Tuning a nanobody against a nucleotide pyrophosphohydrolase

The starting design is a 119-residue nanobody that lies across a mostly helical face of a nucleotide pyrophosphohydrolase from Microbacteriaceae, touching it with all three CDR loops and part of its framework. All structures and binding effects here are computed by a model, not measured.

Target sequence: MTQDFATLNAHAMEVAAAYDDLSTKRIGRPWTNQEVALGFVGDVGDLAKIVMTLEGTRRIDGIGLEQLEHELCDAIWSCLVLADRFGIDIDEAFPRQMQDLVRHVSDLRADEASTDSATPAG

Starting design: EVQLVESGGGLVQPGGSLTLSCAASGFTVGDHLSAWYRQAPGKKRELVAGITDVGVTLYMDSVKGRFTISRDNAKNSVYLQMNSLRAEDTAVYYCATRRREGGIPVYVWGQGTLVTVSS

Co-folded model of the target and the binder:
């Protein structure tokens, strides 16, 4: 069974609301947009270190992929939260951006194919 | 045991300087996002400065150019250098670190250190 992107985004926002509740209890307010962004940079840092560890310490059994999964999910979650905070409809924007990029790459490959097929007679 | 202990607060005149220290024990501070927060009387706790595990820093606008957050991994410590202090910088300053427990982000807080800027 698969969930569509909008359903997954709605679940991400439920988690964000729960963290806002915890922050309100701890510091009297939800996180600011700057705090969410700072947390995202931290998530990216965690992700990068896990990737470097996997490349440099292949002996660490059972830790790499599960931790990589968690950090990838945290980074994605942070992007979804930021999109929501700034009023970006990400479940519409992301598929559209991917479609635009596919078309752009197709154009680039067609140009490269035309250049490659132009072989001078020797 | 996971712990953060702030020190270096005190009374200082306007224009003066202080260095706050945050010593971490029970975990490696350089592996995590760390931040300084402050809380003035009658106000909510606010972020002052943050430093990520990869060294990216962020400052609130009112302290940019005057405050510097840094980390010394050998001493397992985070610092806040405060220069050109003003009366409005008077607050209890808290060190915070975001750790993970079972993949879940958990914030650890110190007890706070009081900074008073007064003539």
């Amino acid at each position: 069974m698969t969930q569509d992107f909008a359903t997954l985004n709605a679940h991400a926002m439920e988690v964000a609301a729960a963290y806002d509740d915890l922050s309100t209890k701890r510091i009297g307010r939800p996180w600011t947009n700057q705090e969410v962004a700072l947390g995202f940079v931290g998530d990216v840092g965690d992700l990068a270190k896990i990737v470097m560890t996997l490349e440099g310490t292949r002996r660490i059994d059972g830790i790499g992929l599960e931790q990589l999964e968690h950090e990838l999910c945290d980074a994605i979650w942070s992007c979804l939260v930021l999109a929501d905070r700034f009023g970006i409809d990400i479940d519409e924007a992301f598929p559209r951006q991917m479609q635009d990029l596919v078309r752009h790459v197709s154009d680039l490959r067609a140009d490269e194919a035309s250049t490659d097929s132009a072989t001078p007679a020797g | 045991e996971v712990q953060l202990v702030e020190s270096g607060g005190g009374l200082v005149q306007p224009g003066g300087s202080l260095t706050l220290s945050c010593a971490a024990s029970g975990f490696t501070v350089g592996d995590h996002l760390s931040a300084w927060y402050r809380q003035a009387p009658g106000k909510k706790r606010e972020l002052v400065a943050g430093i990520t595990d990869v060294g990216v820093t962020l400052y609130m606008d009112s302290v940019k150019g005057r405050f510097t957050i840094s980390r010394d991994n050998a001493k397992n410590s985070v610092y806040l250098q405060m220069n050109s202090l003003r009366a409005e910088d008077t607050a209890v300053y808290y060190c915070a670190t975001r750790r993970r427990e079972g993949g879940i982000p958990v914030y650890v807080w110190g007890q706070g250190t009081l900074v008073t800027v007064s003539s």

Residues are numbered sequentially along each chain, not by an antibody scheme. In the binder's CDR3, R98 pairs with the target's D43, and R100 reaches into an acidic cluster made of target D43, D46, E71 and D74. Binder P105 and Y107 rest on the rings of target Y19 and W31, respectively. Binder L33, L47, T52, V54 and V56 cover the target helix from E35 to G45, while binder D31 and D53 form salt bridges with target K49. Each step makes a mutation in the best design so far, called the current lead.

The first step, V56I, is predicted to leave the binder about as potent as the starting design. Valine at this CDR2 position sits against target V41, and isoleucine does the same. The extra carbon finds no new partner, and the starting design remains the current lead.

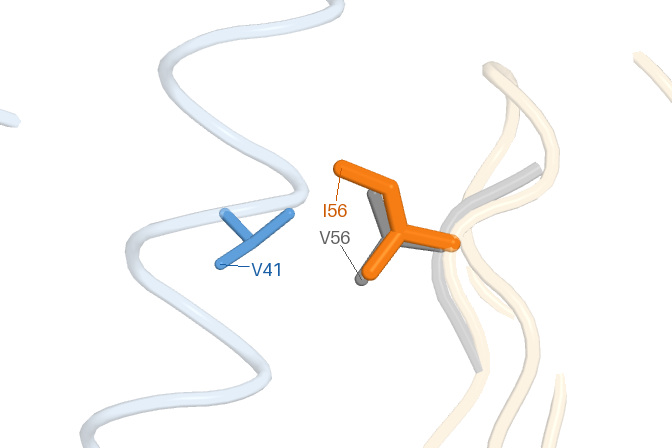
V56I beside target V41, with the old side chain in gray, the new one in orange and target residues in blue. Dashes in these pictures mark polar contacts in a single prediction; the text counts only contacts that most of the models share.

With I104V, the modelled grip on the target neither tightens nor loosens. This CDR3 isoleucine only grazes target Y19, and the shorter valine has no lasting contact at all. There seems to be little to lose here, and I104 stays.

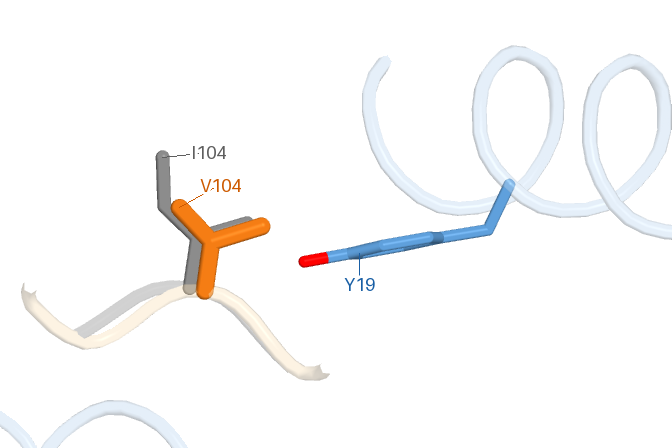
I104V near target Y19.

With G103R included, the binder is expected to track the current lead closely. The CDR3 glycine brushes target H70 and D74, whereas arginine lies against H70 and hydrogen-bonds to it. The new contact may only just repay the cost of ordering a long, flexible side chain. The mutation is not kept.

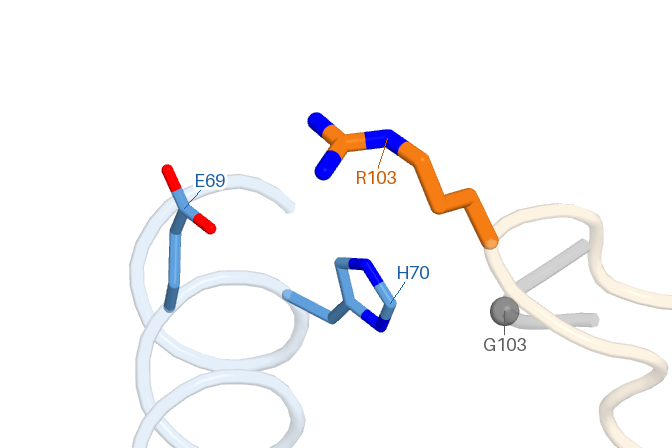
G103R with target E69 and H70.

Predicted affinity for P105Y is improved. Proline at this CDR3 position simply rests on target Y19. Tyrosine keeps that contact, adds a backbone hydrogen bond to Y19, leans on target D74 and hydrogen-bonds to target D43 and D74. A ring tipped with a hydroxyl plausibly suits a spot where aromatic and acidic residues meet.

Some contacts are given up: binder D53 leaves target G45, binder R100 loses its salt bridge to target D43, and binder Y107 comes off target W31. Even so, the P105Y design becomes the current lead.

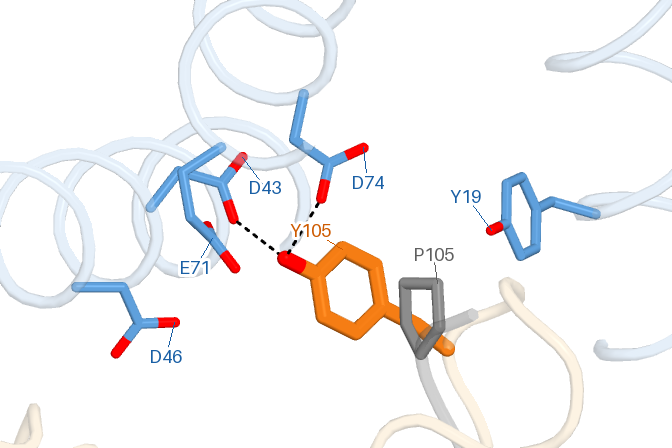
P105Y among target Y19, D43, D46, E71 and D74.

Computed binding after L33Q is worse than that of the current lead. Both side chains at this CDR1 position touch target L38, and binder Y107 even regains target W31, so the contacts alone do not explain the drop. A polar amide is probably a poorer neighbor for L38 than another leucine. L33 stays.

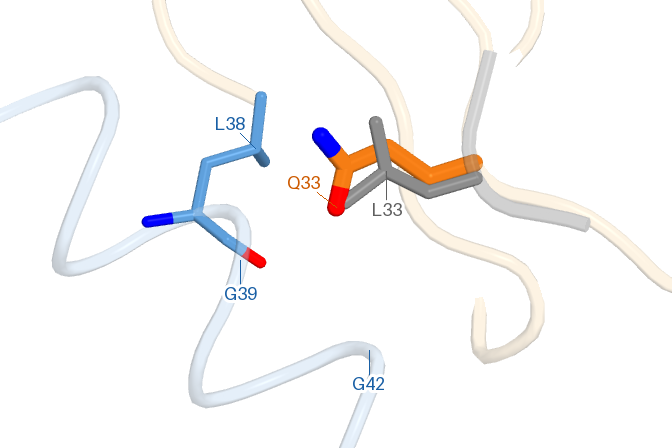
L33Q beside target L38, G39 and G42.

Next comes R100K, and the predicted verdict is a large gain. In the current lead, this CDR3 arginine bridges only to target E71 and D74. Lysine engages the whole acidic cluster, adding D43 and D46. Its compact ammonium group may fit among the carboxylates better than arginine's broad, flat guanidinium. Binder Y105 also gains contact with target W77, and binder Y107 returns to target W31. The current lead is now P105Y+R100K.

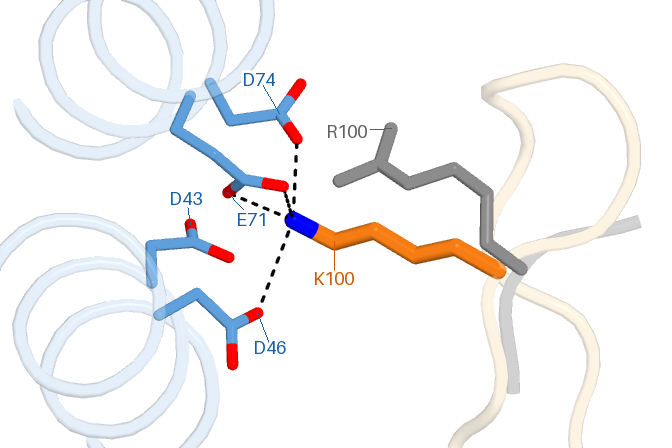
R100K among target D43, D46, E71 and D74.

I104L is predicted to make the binder about as potent as the current lead. By now the CDR3 isoleucine sits against target Y19, and leucine only skims it. That this costs so little suggests the contact is peripheral. Isoleucine is retained.

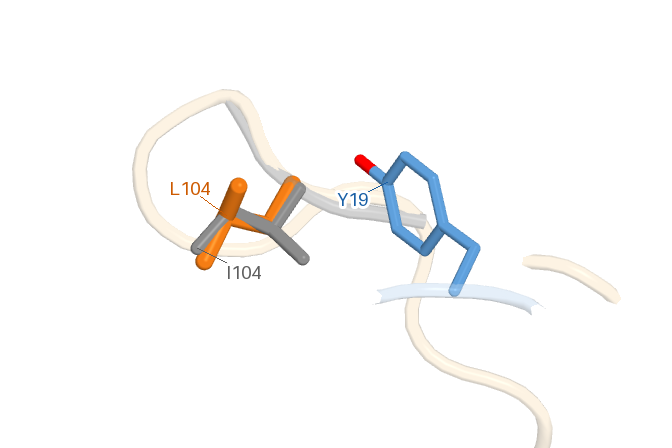
I104L near target Y19.

The modelled grip of the T52Q variant loosens sharply. Threonine in CDR2 nestles against target V41 and G42, and with glutamine the binder cannot be placed reliably, so there are no new contacts to read. A glycine in a helix lets a partner come very close, and a longer side chain may not have room. T52 stays.

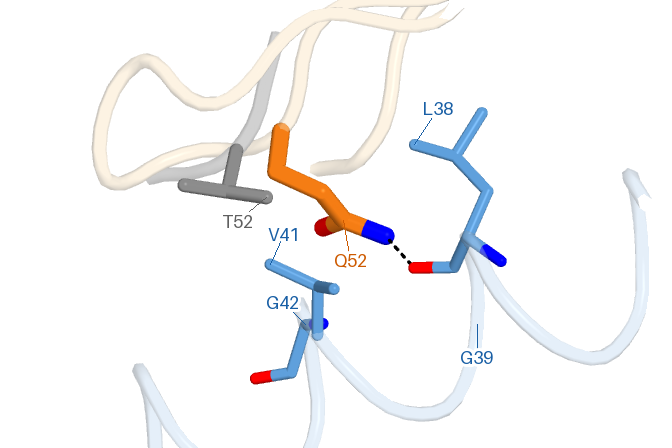
T52Q with target L38, G39, V41 and G42.

As long as it carries G103A, the binder is expected to fall far short of the current lead. The CDR3 glycine now makes a backbone hydrogen bond to target H70. Alanine loses it and only brushes target Y19.

The effects spread, as binder T52 parts from target G42, binder K100 from target D46, and binder Y105 stops packing against target Y19. Binder K44 does pick up target G28. The loop may now hold a shape that needs glycine's small size or backbone freedom, so that even a methyl group disturbs it. G103 is kept.

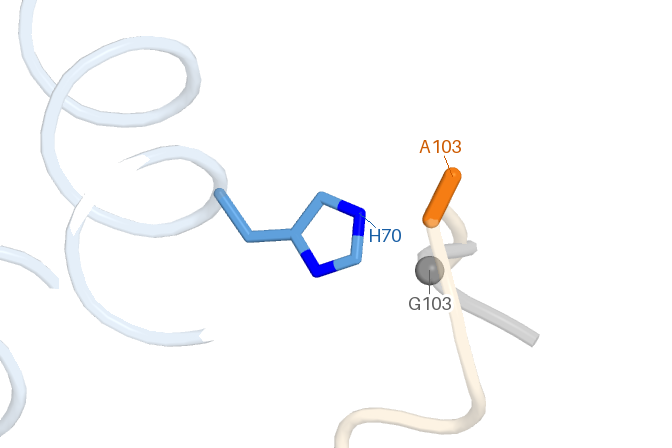
G103A near target H70.

Predicted affinity for the reversion Y105P is severely compromised. Proline still touches target Y19, but gives up tyrosine's hydrogen bonds to target Y19 and D43 and its packing against target D74 and W77. Binder I104 slips off Y19 too. The loss is larger than the original gain, which hints that Y105 and K100 support each other. Tyrosine stays.

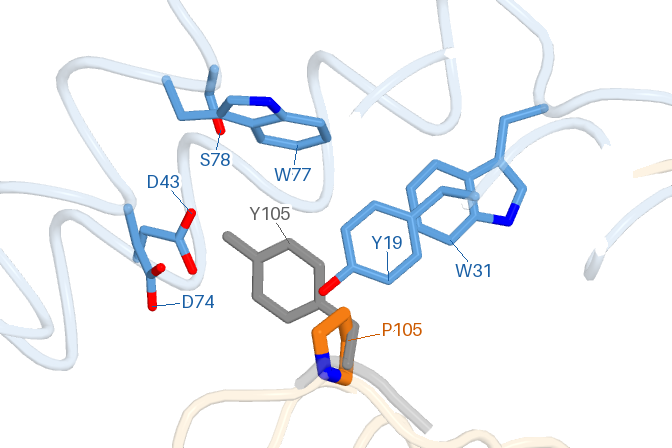
Y105P among target Y19, W31, D43, D74, W77 and S78.

Computed binding after V56G is on par with that of the current lead. Removing this CDR2 side chain removes its contact with target V41. Since neither enlarging nor deleting it matters much, the position seems to bear little load. The current lead is unchanged.

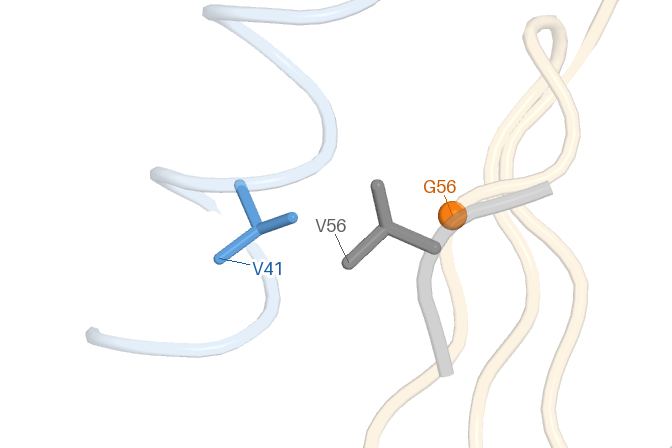
V56G beside target V41.

For Y105W, the predicted verdict is a large loss. Tryptophan keeps the backbone hydrogen bond to target Y19 and still lies against target Y19 and D74. However, it hydrogen-bonds to D74 in place of target D43 and no longer meets target W77, while binder K100 loses target D46. The bulkier ring may crowd the acidic cluster where the lysine sits. The mutation is dropped.

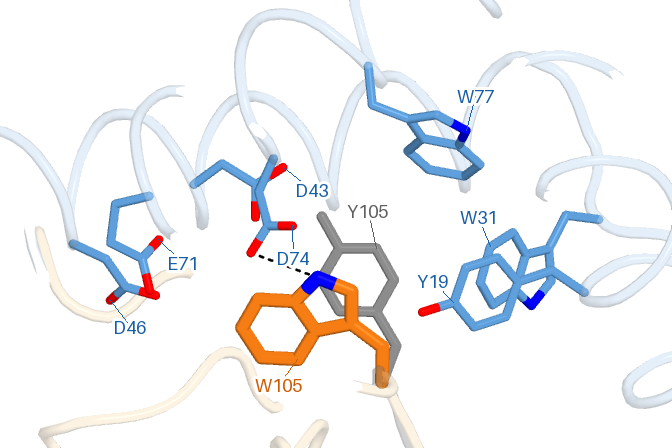
Y105W among target Y19, W31, D43, D46, E71, D74 and W77.

G103N is predicted to render the binder far less potent than the current lead. Asparagine replaces glycine's backbone hydrogen bond to target H70 with its own bond and packing there. Binder Y105 gains hydrogen bonds to target D46 and E71, and binder K44 touches target G28. But Y105 loses its packing against target Y19 and W77, and binder K100 again loses D46.

As with alanine, a side chain here seems to unsettle the neighbors. Arginine was tolerated, but that was before Y105 and K100 were present. Glycine stays.

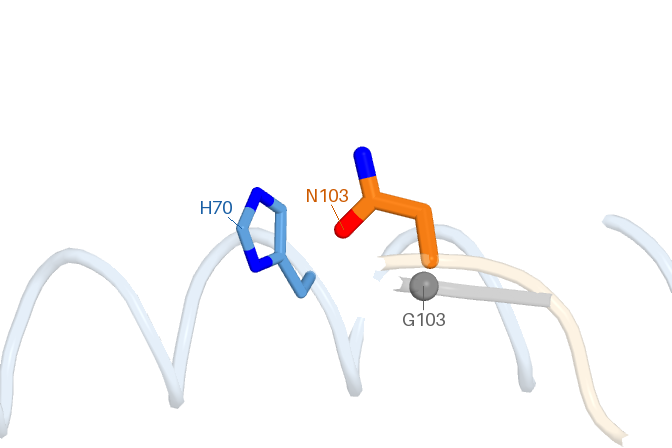
G103N near target H70.

With K100H, the modelled grip loosens. Lysine's salt bridges to target D43, D46, E71 and D74 give way to a hydrogen bond to D74, while binder K44 gains contact with target G28. Histidine is shorter and mostly uncharged at neutral pH, so it probably cannot satisfy the cluster. The drop is milder than with G103A, G103N or Y105W, so losing the D46 bridge is unlikely to explain those steps fully. K100 is kept.

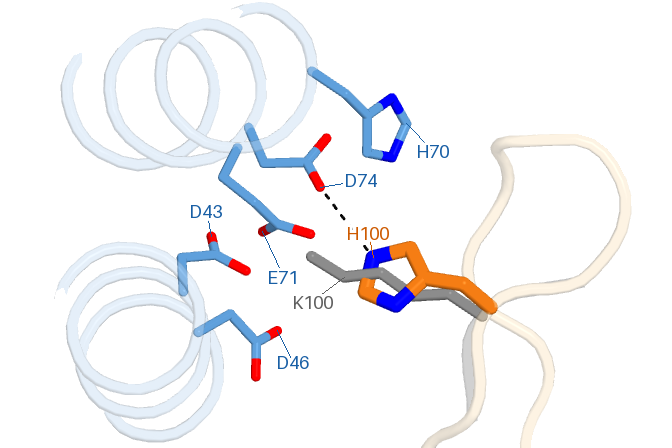
K100H among target D43, D46, H70, E71 and D74.

With L33Y included, the binder is expected to underperform the current lead by a wide margin. Leucine in CDR1 sits against target L38, and the tyrosine variant finds no trustworthy binding position. With no contacts to inspect, one can only suspect that the ring is too large for the space. Leucine stays.

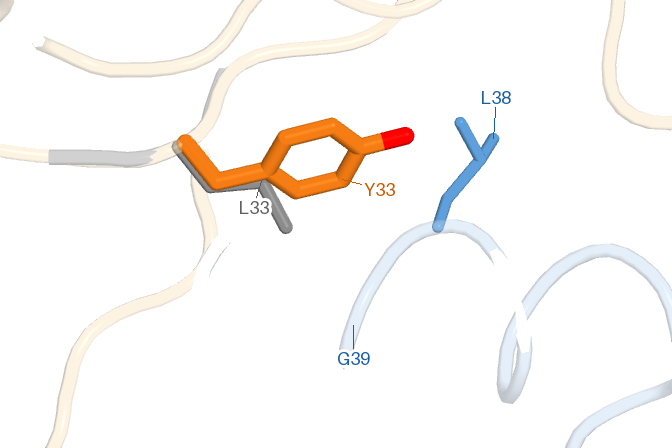
L33Y beside target L38 and G39.

Predicted affinity for Y105L is compromised. Leucine keeps the backbone hydrogen bond to target Y19 and rests on target Y19 and W31, but it no longer reaches target D43, D74 or W77. It appears to serve part of the aromatic side of this site while offering nothing to the acidic side. Y105 is retained.

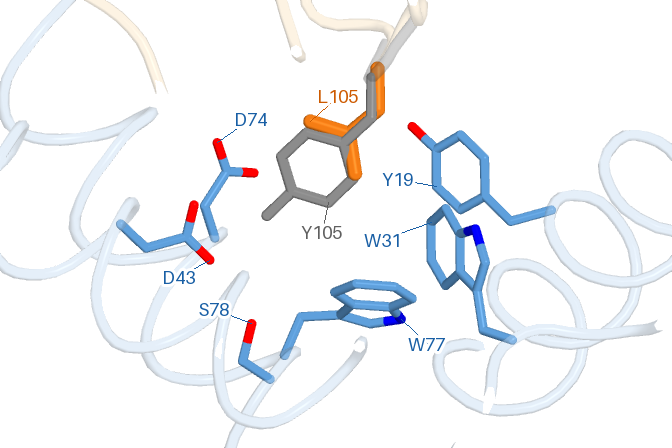
Y105L among target Y19, W31, D43, D74, W77 and S78.

Computed binding after D53S is better than that of the current lead. The CDR2 aspartate lies against target K49 and forms a salt bridge with it, but also sits close to the like charge of target D46. Serine gives up the bridge and hydrogen-bonds to D46, and binder L58 gains contact with target V41. Turning a repulsion into a hydrogen bond apparently outweighs the lost ion pair. D53S is carried forward.

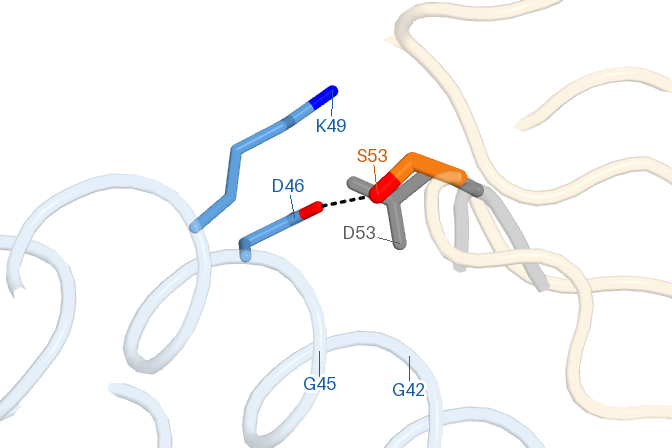
D53S with target G42, G45, D46 and K49.

The best design overall is D53S+R100K+P105Y. It is predicted to bind far better than the starting design, and its interface is modelled with confidence.

Final design: EVQLVESGGGLVQPGGSLTLSCAASGFTVGDHLSAWYRQAPGKKRELVAGITSVGVTLYMDSVKGRFTISRDNAKNSVYLQMNSLRAEDTAVYYCATRRKEGGIYVYVWGQGTLVTVSS

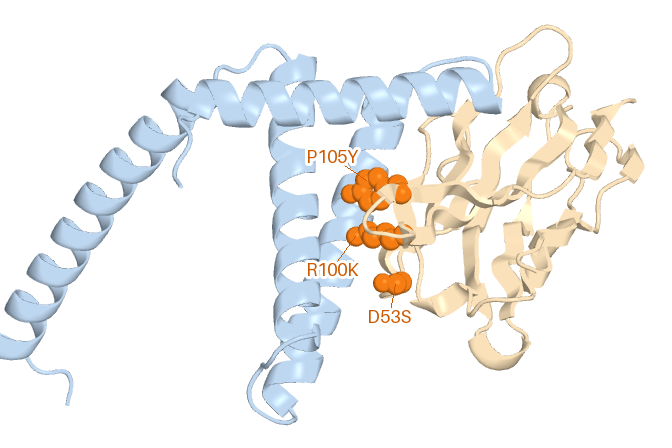
The final complex, with the target in pale blue, the binder in pale orange and the side chains of D53S, R100K and P105Y as orange spheres.

The predictions favor a binder whose CDR3 matches the target's acidic cluster and the aromatic residues beside it. That means lysine at binder position 100, ahead of arginine or histidine, and tyrosine at 105, ahead of proline, leucine or tryptophan. Tyrosine's ring meets target Y19, W31 and W77 while it hydrogen-bonds to target D43. At binder position 53, next to target D46, a small neutral hydrogen-bonding side chain does better than an acid.

Along the target helix, the predictions favor keeping the binder's medium-sized, hydrophobic L33 and short T52. Binder Y37, R45, L47, R98, Y107 and W109 also form part of the interface but are untested, while positions 56 and 104 tolerate the changes tried. The things to avoid in the binder are polar or bulky residues at 33, a longer side chain at 52, negative charge at 53, loss of the positive charge at 100, and replacing G103 once K100 and Y105 are in place.